# A nanobody against a Rhizobium DUF302 protein

Our starting design was a 112-residue nanobody, modelled with all three CDR loops against a mostly helical face of the DUF302 domain-containing protein from *Rhizobium jaguaris*. Every structure and binding effect here was computed rather than measured.

Target: MGYYFSKTIACSFDEAIKRTTEALKKAGFGIITEIDVKETLKQKLNVDFRNYHILGACNPMMAREALEIEDKIGTMLPCNVIVQDAGDGKIEIAAIDPVASMQAVDNPALRDPAGKIRAMLQTVVDEI

Starting nanobody: EVQLVESGGGLVQAGGSLRLSCVASGILDKDAVLAWYRQPPGNERDWVATIVLIFPAYADSVKGRFTVSRDNAKNTLYLQMNSLEPEDTATYYCWDILSQIWGQGTLVTVSS

The two are predicted to dock like this:
């Protein structure tokens, strides 16, 4: 059982970020966090790392619902989508599968919201 | 089963305004995300706007001119289009991301 959906595309890293950001907006997600892993590792450890971004995507209706159902679920929010260099002129985009991540949470009321977010993120990945 | 019906399209002169409506009928999920797309003649379908609660997002080409809003009591999505340009000529569609259902579209023609 996997914990993500992914797609590999042939384009520049910057174009992949643009396309991922637009697909998320179209599907009703805002990006509320962004981590540039390459830059962070260079600054903190002086280590060269491949292009790798972590984007925190949030649908505010569903985030509010999840927090009302399970007040500590914020430890698993927002939904992360990564964009990373896959070599050979290709870029990989992967989105969390929230049904898989929520299995650690013993609260069955989360199943329906998690399933809806899964479907929306699958649509995002398919459309990139 | 959900059906989406757009209305409010028509012929308008450049600089004019129109308001489009998309009425959802049938059983619409309470968390449905509705969006506007448009298809210019002879071109592919382009995203226009999405709204989640009170938080809109817009394509760059319409930002500042178009306003999306939603009336949940009426299951209706609106698109207020101001300062229309000939490039806005298209068939406008409503889309529900969860069900993957499209409306049949409403034609907007902007003459110069």
């Amino acid at each position: 059982m996997g914990y993500y959906f992914s797609k590999t595309i042939a384009c520049s890293f910057d174009e992949a970020i643009k396309r991922t950001t637009e697909a998320l907006k179209k599907a009703g997600f805002g990006i509320i966090t962004e981590i540039d892993v390459k830059e962070t590792l260079k600054q903190k450890l002086n280590v060269d790392f491949r292009n790798y971004h972590i984007l925190g995507a949030c649908n505010p209706m569903m985030a509010r619902e999840a927090l009302e159902i399970e007040d500590k679920i914020g430890t698993m929010l927002p939904c992360n989508v990564i964009v990373q260099d896959a070599g050979d002129g290709k870029i990989e985009i992967a989105a969390i599968d929230p049904v898989a991540s929520m299995q650690a949470v013993d609260n069955p009321a989360l199943r329906d919201p998690a399933g809806k977010i899964r479907a929306m993120l699958q649509t995002v990945v398919d459309e990139i | 089963e959900v059906q989406l019906v757009e209305s409010g399209g028509g012929l308008v002169q450049a600089g004019g305004s129109l308001r489009l409506s998309c009425v959802a009928s049938g059983i619409l999920d309470k968390d449905a995300v509705l969006a506007w797309y448009r298809q210019p003649p002879g071109n592919e379908r382009d995203w226009v706007a999405t709204i989640v609660l009170i938080f809109p997002a817009y394509a760059d080409s319409v930002k500042g001119r178009f306003t999306v809003s939603r009336d949940n009591a009426k299951n209706t999505l609106y698109l207020q289009m101001n300062s229309l340009e000939p490039e806005d000529t298209a068939t406008y569609y409503c889309w529900d991301i969860l069900s993957q259902i499209w409306g049949q579209g409403t034609l907007v023609t902007v003459s110069s």

Numbering ran sequentially along each chain, without an antibody scheme. In the binder's CDR1, Asp29 and Asp31 formed salt bridges with target Lys116, and Lys30 with target Glu65. CDR2 lay against target Pro60 and Met61, while framework Trp47 rested on target Lys25 and Lys26. In CDR3, Ile97 met target Ala27 and Thr123, and Leu98 met target Lys116 and Met120.

Each candidate was made from, and compared with, the best design so far: the incumbent.

## 1. Asp31→Leu

With Asp31→Leu in CDR1, predicted affinity worsened. The aspartate had touched target Met62 and paired with Lys116, though near the like-charged Glu65. The leucine variant had no reliable pose, so the missing charge was only a possible cause. The starting design stayed.

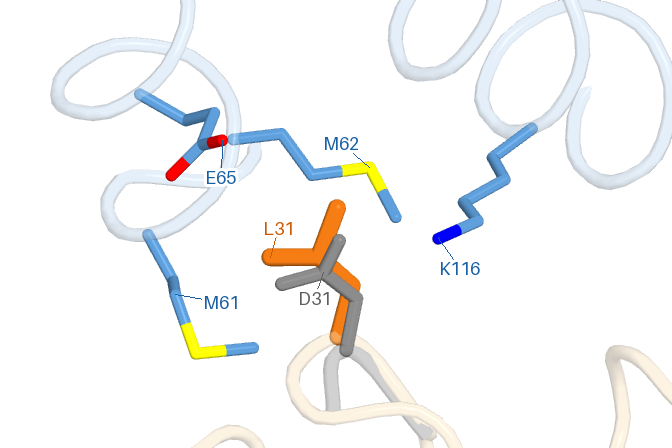
Asp31→Leu, old side chain gray and new orange, with target Met61, Met62, Glu65 and Lys116 in blue. Throughout, dashed lines are the polar contacts of just the one model drawn; the discussion ignores those that don't recur across predictions.

## 2. Val33→Glu/Ile97→Leu

Val33→Glu/Ile97→Leu greatly weakened modelled binding and was dropped. CDR1's Val33 had grazed target Ala27, Met61 and Met120, while Ile97 leaned on target Ala27 and Thr123. No convincing complex emerged. A carboxylate in such nonpolar surroundings may have been costly, but the replacements were not separated.

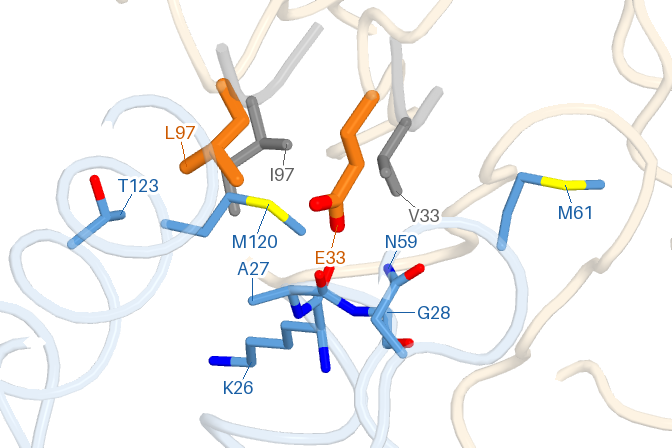
Val33→Glu/Ile97→Leu with target residues including Ala27, Met61, Met120 and Thr123.

## 3. Asp31→Glu

Asp31→Glu seemed to hurt predicted binding badly and was discarded. Glutamate kept the charge that had paired with target Lys116, yet the binder's placement became uncertain. Perhaps the longer side chain brought that charge too near target Glu65.

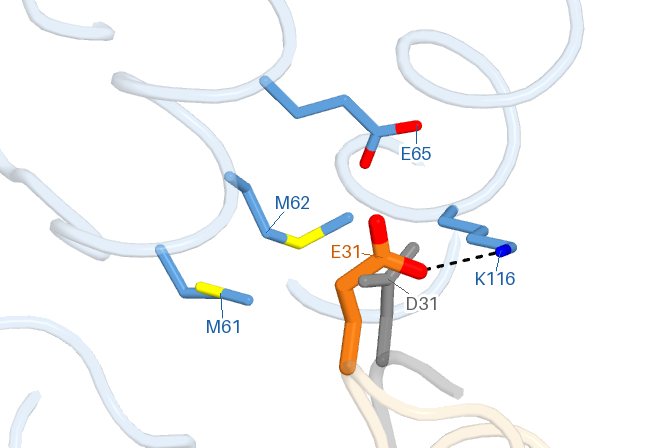
Asp31→Glu beside target Met61, Met62, Glu65 and Lys116.

## 4. Asp31→Leu/Thr50→Lys

Asp31→Leu/Thr50→Lys was predicted to leave the nanobody binding far less tightly, with no dependable pose. Besides removing the aspartate, it replaced the CDR2 threonine that had hydrogen-bonded to the backbone of target Lys26. A positive side chain might have been repelled there. The incumbent stood.

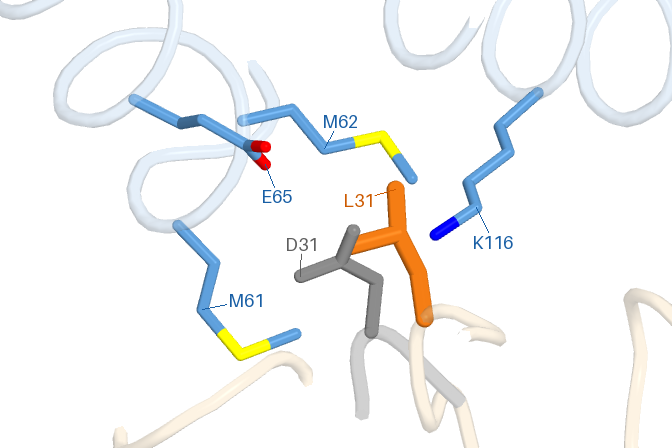
Asp31→Leu, laid onto the earlier design's pose, with target Met61, Met62, Glu65 and Lys116.

## 5. Val33→Leu/Phe55→Ile/Trp95→Asn

Carrying Val33→Leu/Phe55→Ile/Trp95→Asn, the modelled complex appeared much less stable than the incumbent. CDR2's Phe55 had covered target Pro60, a common aromatic pairing, while Val33 and CDR3's Trp95 had only brushed the target. With every loop changed and no settled pose, the cause remained unclear. Nothing was kept.

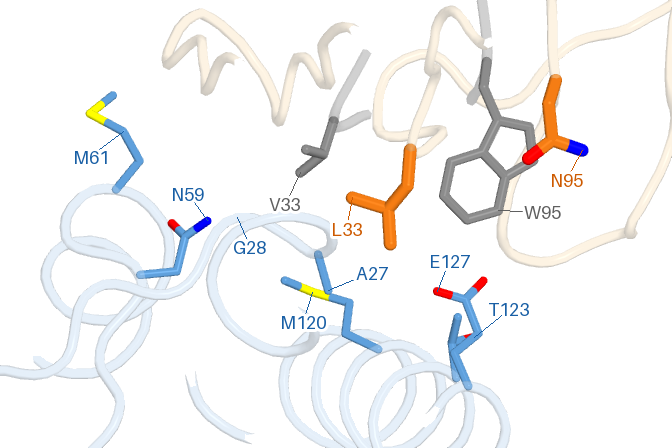
Val33→Leu/Trp95→Asn with target residues including Met61, Met120, Thr123 and Glu127.

## 6. Asp29→Tyr/Lys30→Ala/Leu53→Val

In the Asp29→Tyr/Lys30→Ala/Leu53→Val variant, the binder's computed hold was far weaker. CDR1 lost charges that had paired with target Lys116 and Glu65, and CDR2's side chain on target Met61 was shortened. Any of these might have mattered, but there was no trustworthy pose to consult. The incumbent remained.

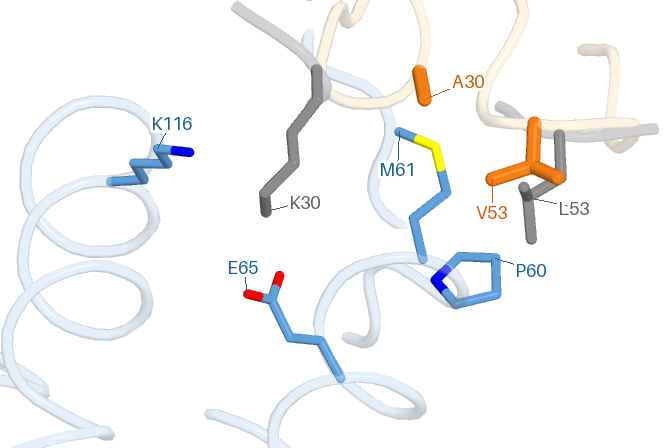
Lys30→Ala/Leu53→Val, laid onto the earlier design's pose, with target Pro60, Met61, Glu65 and Lys116.

## 7. Asp31→Gly

With Asp31→Gly, predicted affinity fell sharply, and the candidate was set aside. Glycine offered no side chain to target Met62 or Lys116, and may also have loosened CDR1. The binder could not be placed reliably.

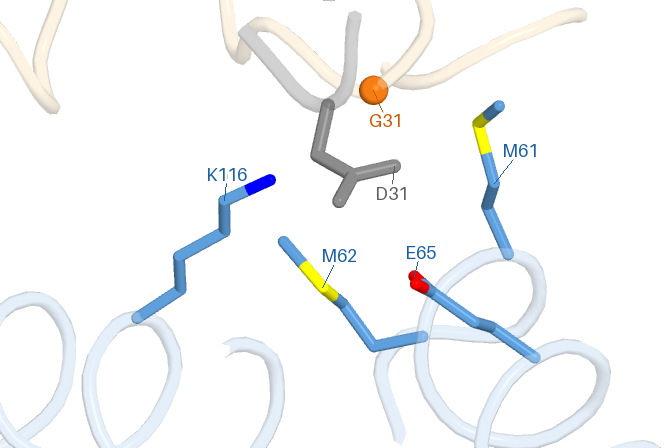
Asp31→Gly beside target Met61, Met62, Glu65 and Lys116.

## 8. Leu53→Gly

Leu53→Gly in CDR2 strengthened predicted binding. Leucine had pressed against target Met61, whereas glycine hardly reached it, so the contacts did not explain the gain. Possibly glycine let the loop turn more comfortably. This candidate became the incumbent.

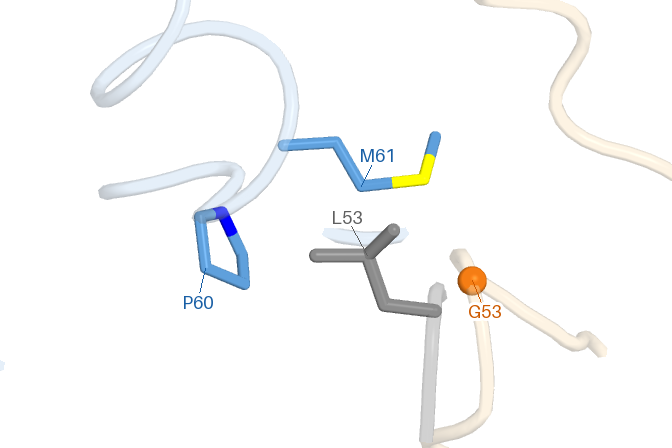
Leu53→Gly beside target Pro60 and Met61.

## 9. Asp31→Thr/Thr50→Ile/Ile97→Ala

Asp31→Thr/Thr50→Ile/Ile97→Ala seemed very damaging to modelled binding and was not kept. It removed a charge paired with target Lys116, a hydroxyl beside the backbone of Lys26, and bulk against Ala27, Met120 and Thr123. No clear pose resulted, and no replacement could be singled out.

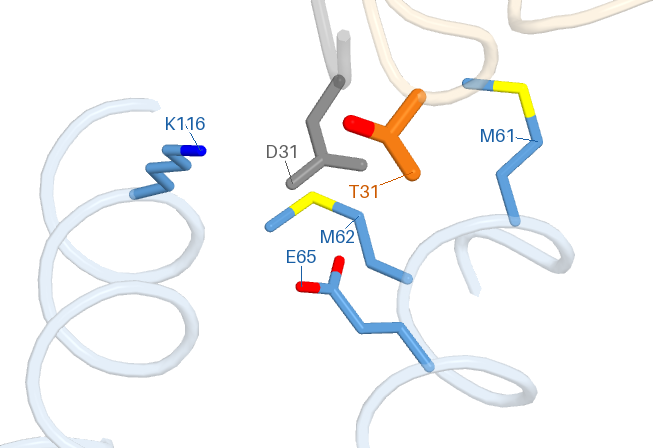
Asp31→Thr, laid onto the earlier design's pose, with target Met61, Met62, Glu65 and Lys116.

## 10. Leu98→Ile

Leu98→Ile in CDR3 was predicted to leave the nanobody binding less tightly. Isoleucine still touched target Lys116 but lost Met120, and CDR1 gave up some packing against target Lys116 and Met62. Branching nearer the backbone probably fitted this spot less well. Leucine stayed.

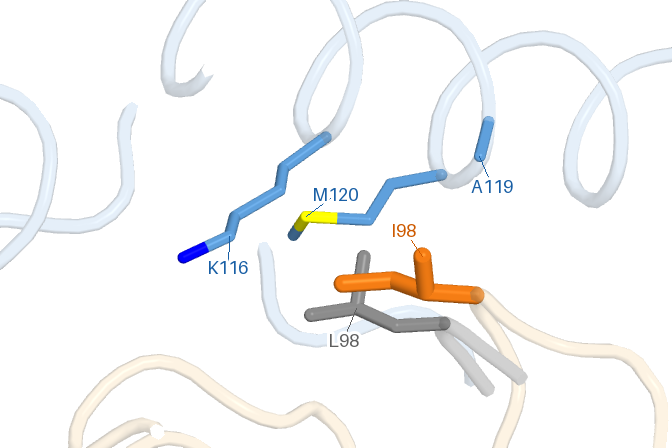
Leu98→Ile beside target Lys116, Ala119 and Met120.

## 11. Leu98→Pro

Carrying Leu98→Pro, the computed complex appeared less stable, so the incumbent stood. Proline kept the contacts with target Lys116 and Met120, and binder Tyr37 gained a hydrogen bond to target Glu127. However, neighbouring Ile97 lost its packing against target Thr123, suggesting that proline's ring had reshaped CDR3.

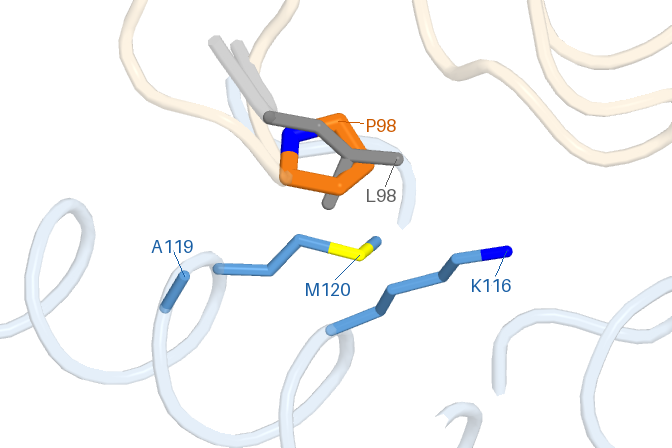
Leu98→Pro beside target Lys116, Ala119 and Met120.

## 12. Asp31→Phe/Gln100→Phe

In the Asp31→Phe/Gln100→Phe variant, the predicted hold was weaker. Phe31 lay against target Met62, Glu65 and Lys116 without the salt bridge, while CDR3's Phe100 merely skimmed target Thr123, where glutamine had made a hydrogen bond. The new packing apparently did not repay those polar losses, and both replacements were dropped.

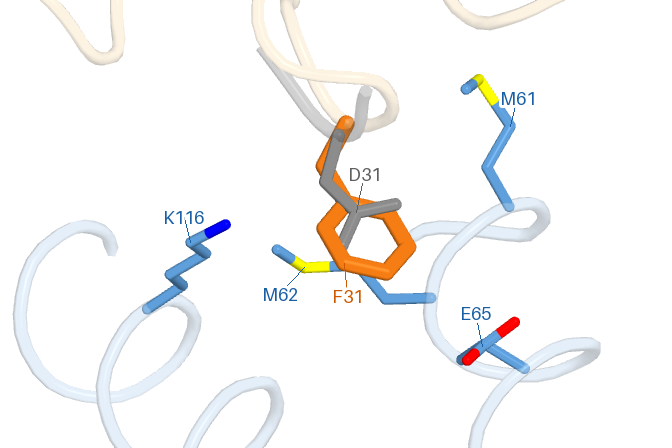
Asp31→Phe beside target Met61, Met62, Glu65 and Lys116.

## 13. Asp29→Glu/Asp31→Glu/Leu98→Asn

With Asp29→Glu/Asp31→Glu/Leu98→Asn, computed affinity worsened greatly and no credible pose remained. The acids facing target Lys116 grew longer, and a polar amide replaced the leucine against target Met120. Asp31→Glu had already fared badly alone, so it plausibly contributed. Nothing carried forward.

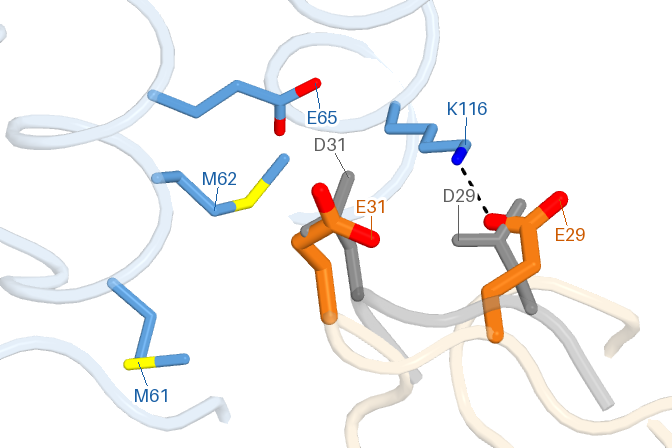
Asp29→Glu/Asp31→Glu with target Met61, Met62, Glu65 and Lys116.

## 14. Asp31→Leu/Ala57→Asn/Ile97→Leu

Asp31→Leu/Ala57→Asn/Ile97→Leu strengthened modelled binding and became the incumbent. Leu31 gave up target Lys116 and nestled against Met61, Met62 and Glu65. In CDR2, Asn57 kept alanine's contact with target Lys25 and added hydrogen bonds to the backbone of Lys25 and Phe29. Leu97 kept isoleucine's partners and added target Ala119.

Elsewhere, binder Asp60 gained a salt bridge with target Lys25, while binder Lys30 lost its bridge to target Glu65. Asp31→Leu alone had set the starting design back, so its companions, or the inherited Gly53, presumably offset or altered its effect.

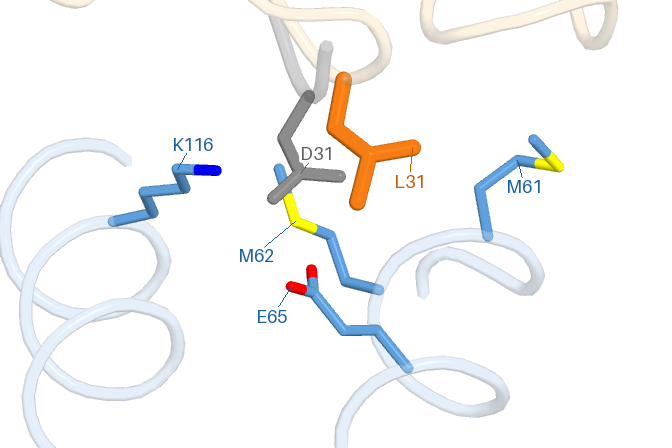
Asp31→Leu beside target Met61, Met62, Glu65 and Lys116.

## 15. Gln100→Lys

Gln100→Lys seemed about neutral for predicted binding. By then the glutamine only brushed target Thr123, and lysine found no lasting partner, suggesting a peripheral position. Glutamine stayed.

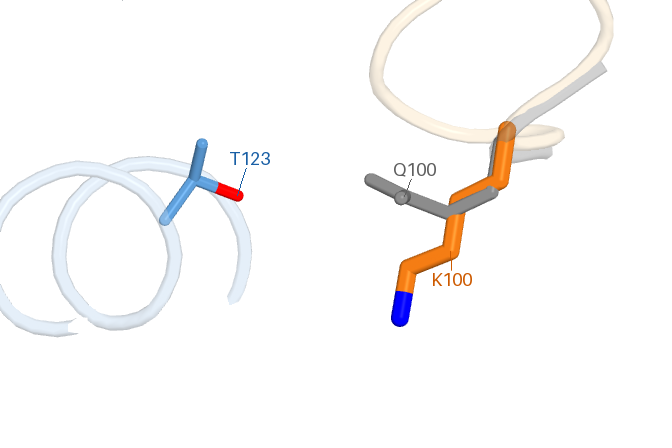
Gln100→Lys with target Thr123.

## 16. Asp29→Trp/Leu98→Ala

Asp29→Trp/Leu98→Ala was predicted to leave the nanobody binding far less tightly and was discarded. Both original residues had engaged target Lys116, aspartate by charge and leucine by packing. Losing them together may have released that helix, though the pose was too uncertain to tell.

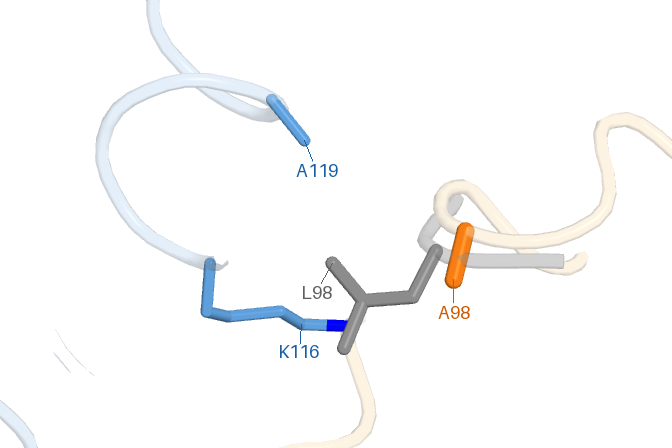
Leu98→Ala beside target Lys116 and Ala119.

## 17. Ile54→Thr/Leu98→Phe

Carrying Ile54→Thr/Leu98→Phe, the modelled complex appeared more stable, and both replacements were kept. Where leucine had rested on target Lys116, phenylalanine also reached Met62 and Ala119. In CDR2, Ile54 had lacked a steady partner; Thr54 grazed target Met61, while binder Phe55 stopped packing against it. The ring's broader nonpolar surface was a plausible explanation, but neither replacement was tried alone.

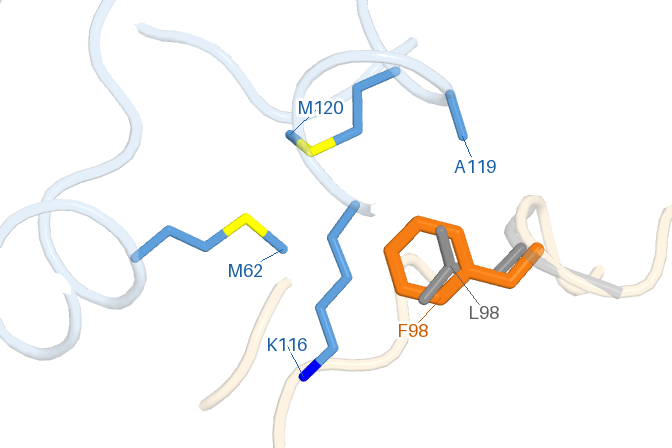
Leu98→Phe beside target Met62, Lys116, Ala119 and Met120.

## What this target wanted

Candidate 17 was the best overall, predicted to bind far better than the start, with a confidently modelled interface. It carried Asp31→Leu/Leu53→Gly/Ile54→Thr/Ala57→Asn/Ile97→Leu/Leu98→Phe.

Final nanobody: EVQLVESGGGLVQAGGSLRLSCVASGILDKLAVLAWYRQPPGNERDWVATIVGTFPNYADSVKGRFTVSRDNAKNTLYLQMNSLEPEDTATYYCWDLFSQIWGQGTLVTVSS

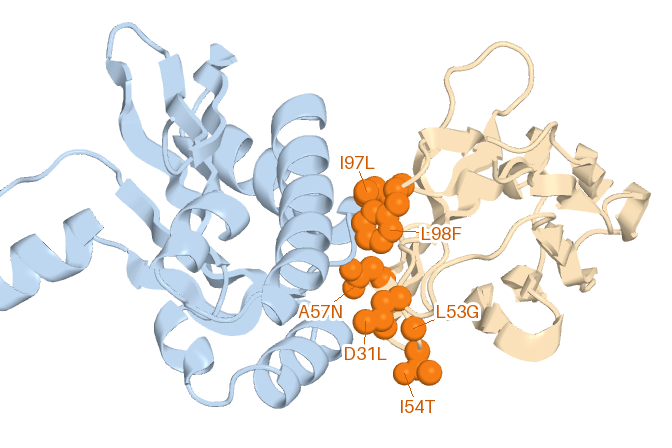
The final complex, target pale blue and binder pale orange, with side chains that differ from the start as orange spheres.

The predictions favored substantial nonpolar side chains against the target's helices: Leu97 on target Ala27, Ala119, Met120 and Thr123, and Phe98 on target Met62, Lys116 and Ala119. Leu31 covered target Met61 and Met62, but was retained only in combination.

Around these, they favored small polar residues, Thr50 and Asn57, bonding to the target's backbone, and an acid, Asp29, facing target Lys116. The aromatic Trp47 and Phe55 remained over target Lys25, Lys26 and Pro60. Glycine at binder position 53 was the only gain shown in isolation.

On the binder, the predictions argued against glutamate or glycine at 31 and isoleucine or proline at 98. More tentatively, because these came in groups, they disfavored putting a charge at 33, replacing Asp29 or Thr50, and shrinking 97 or 98 to alanine.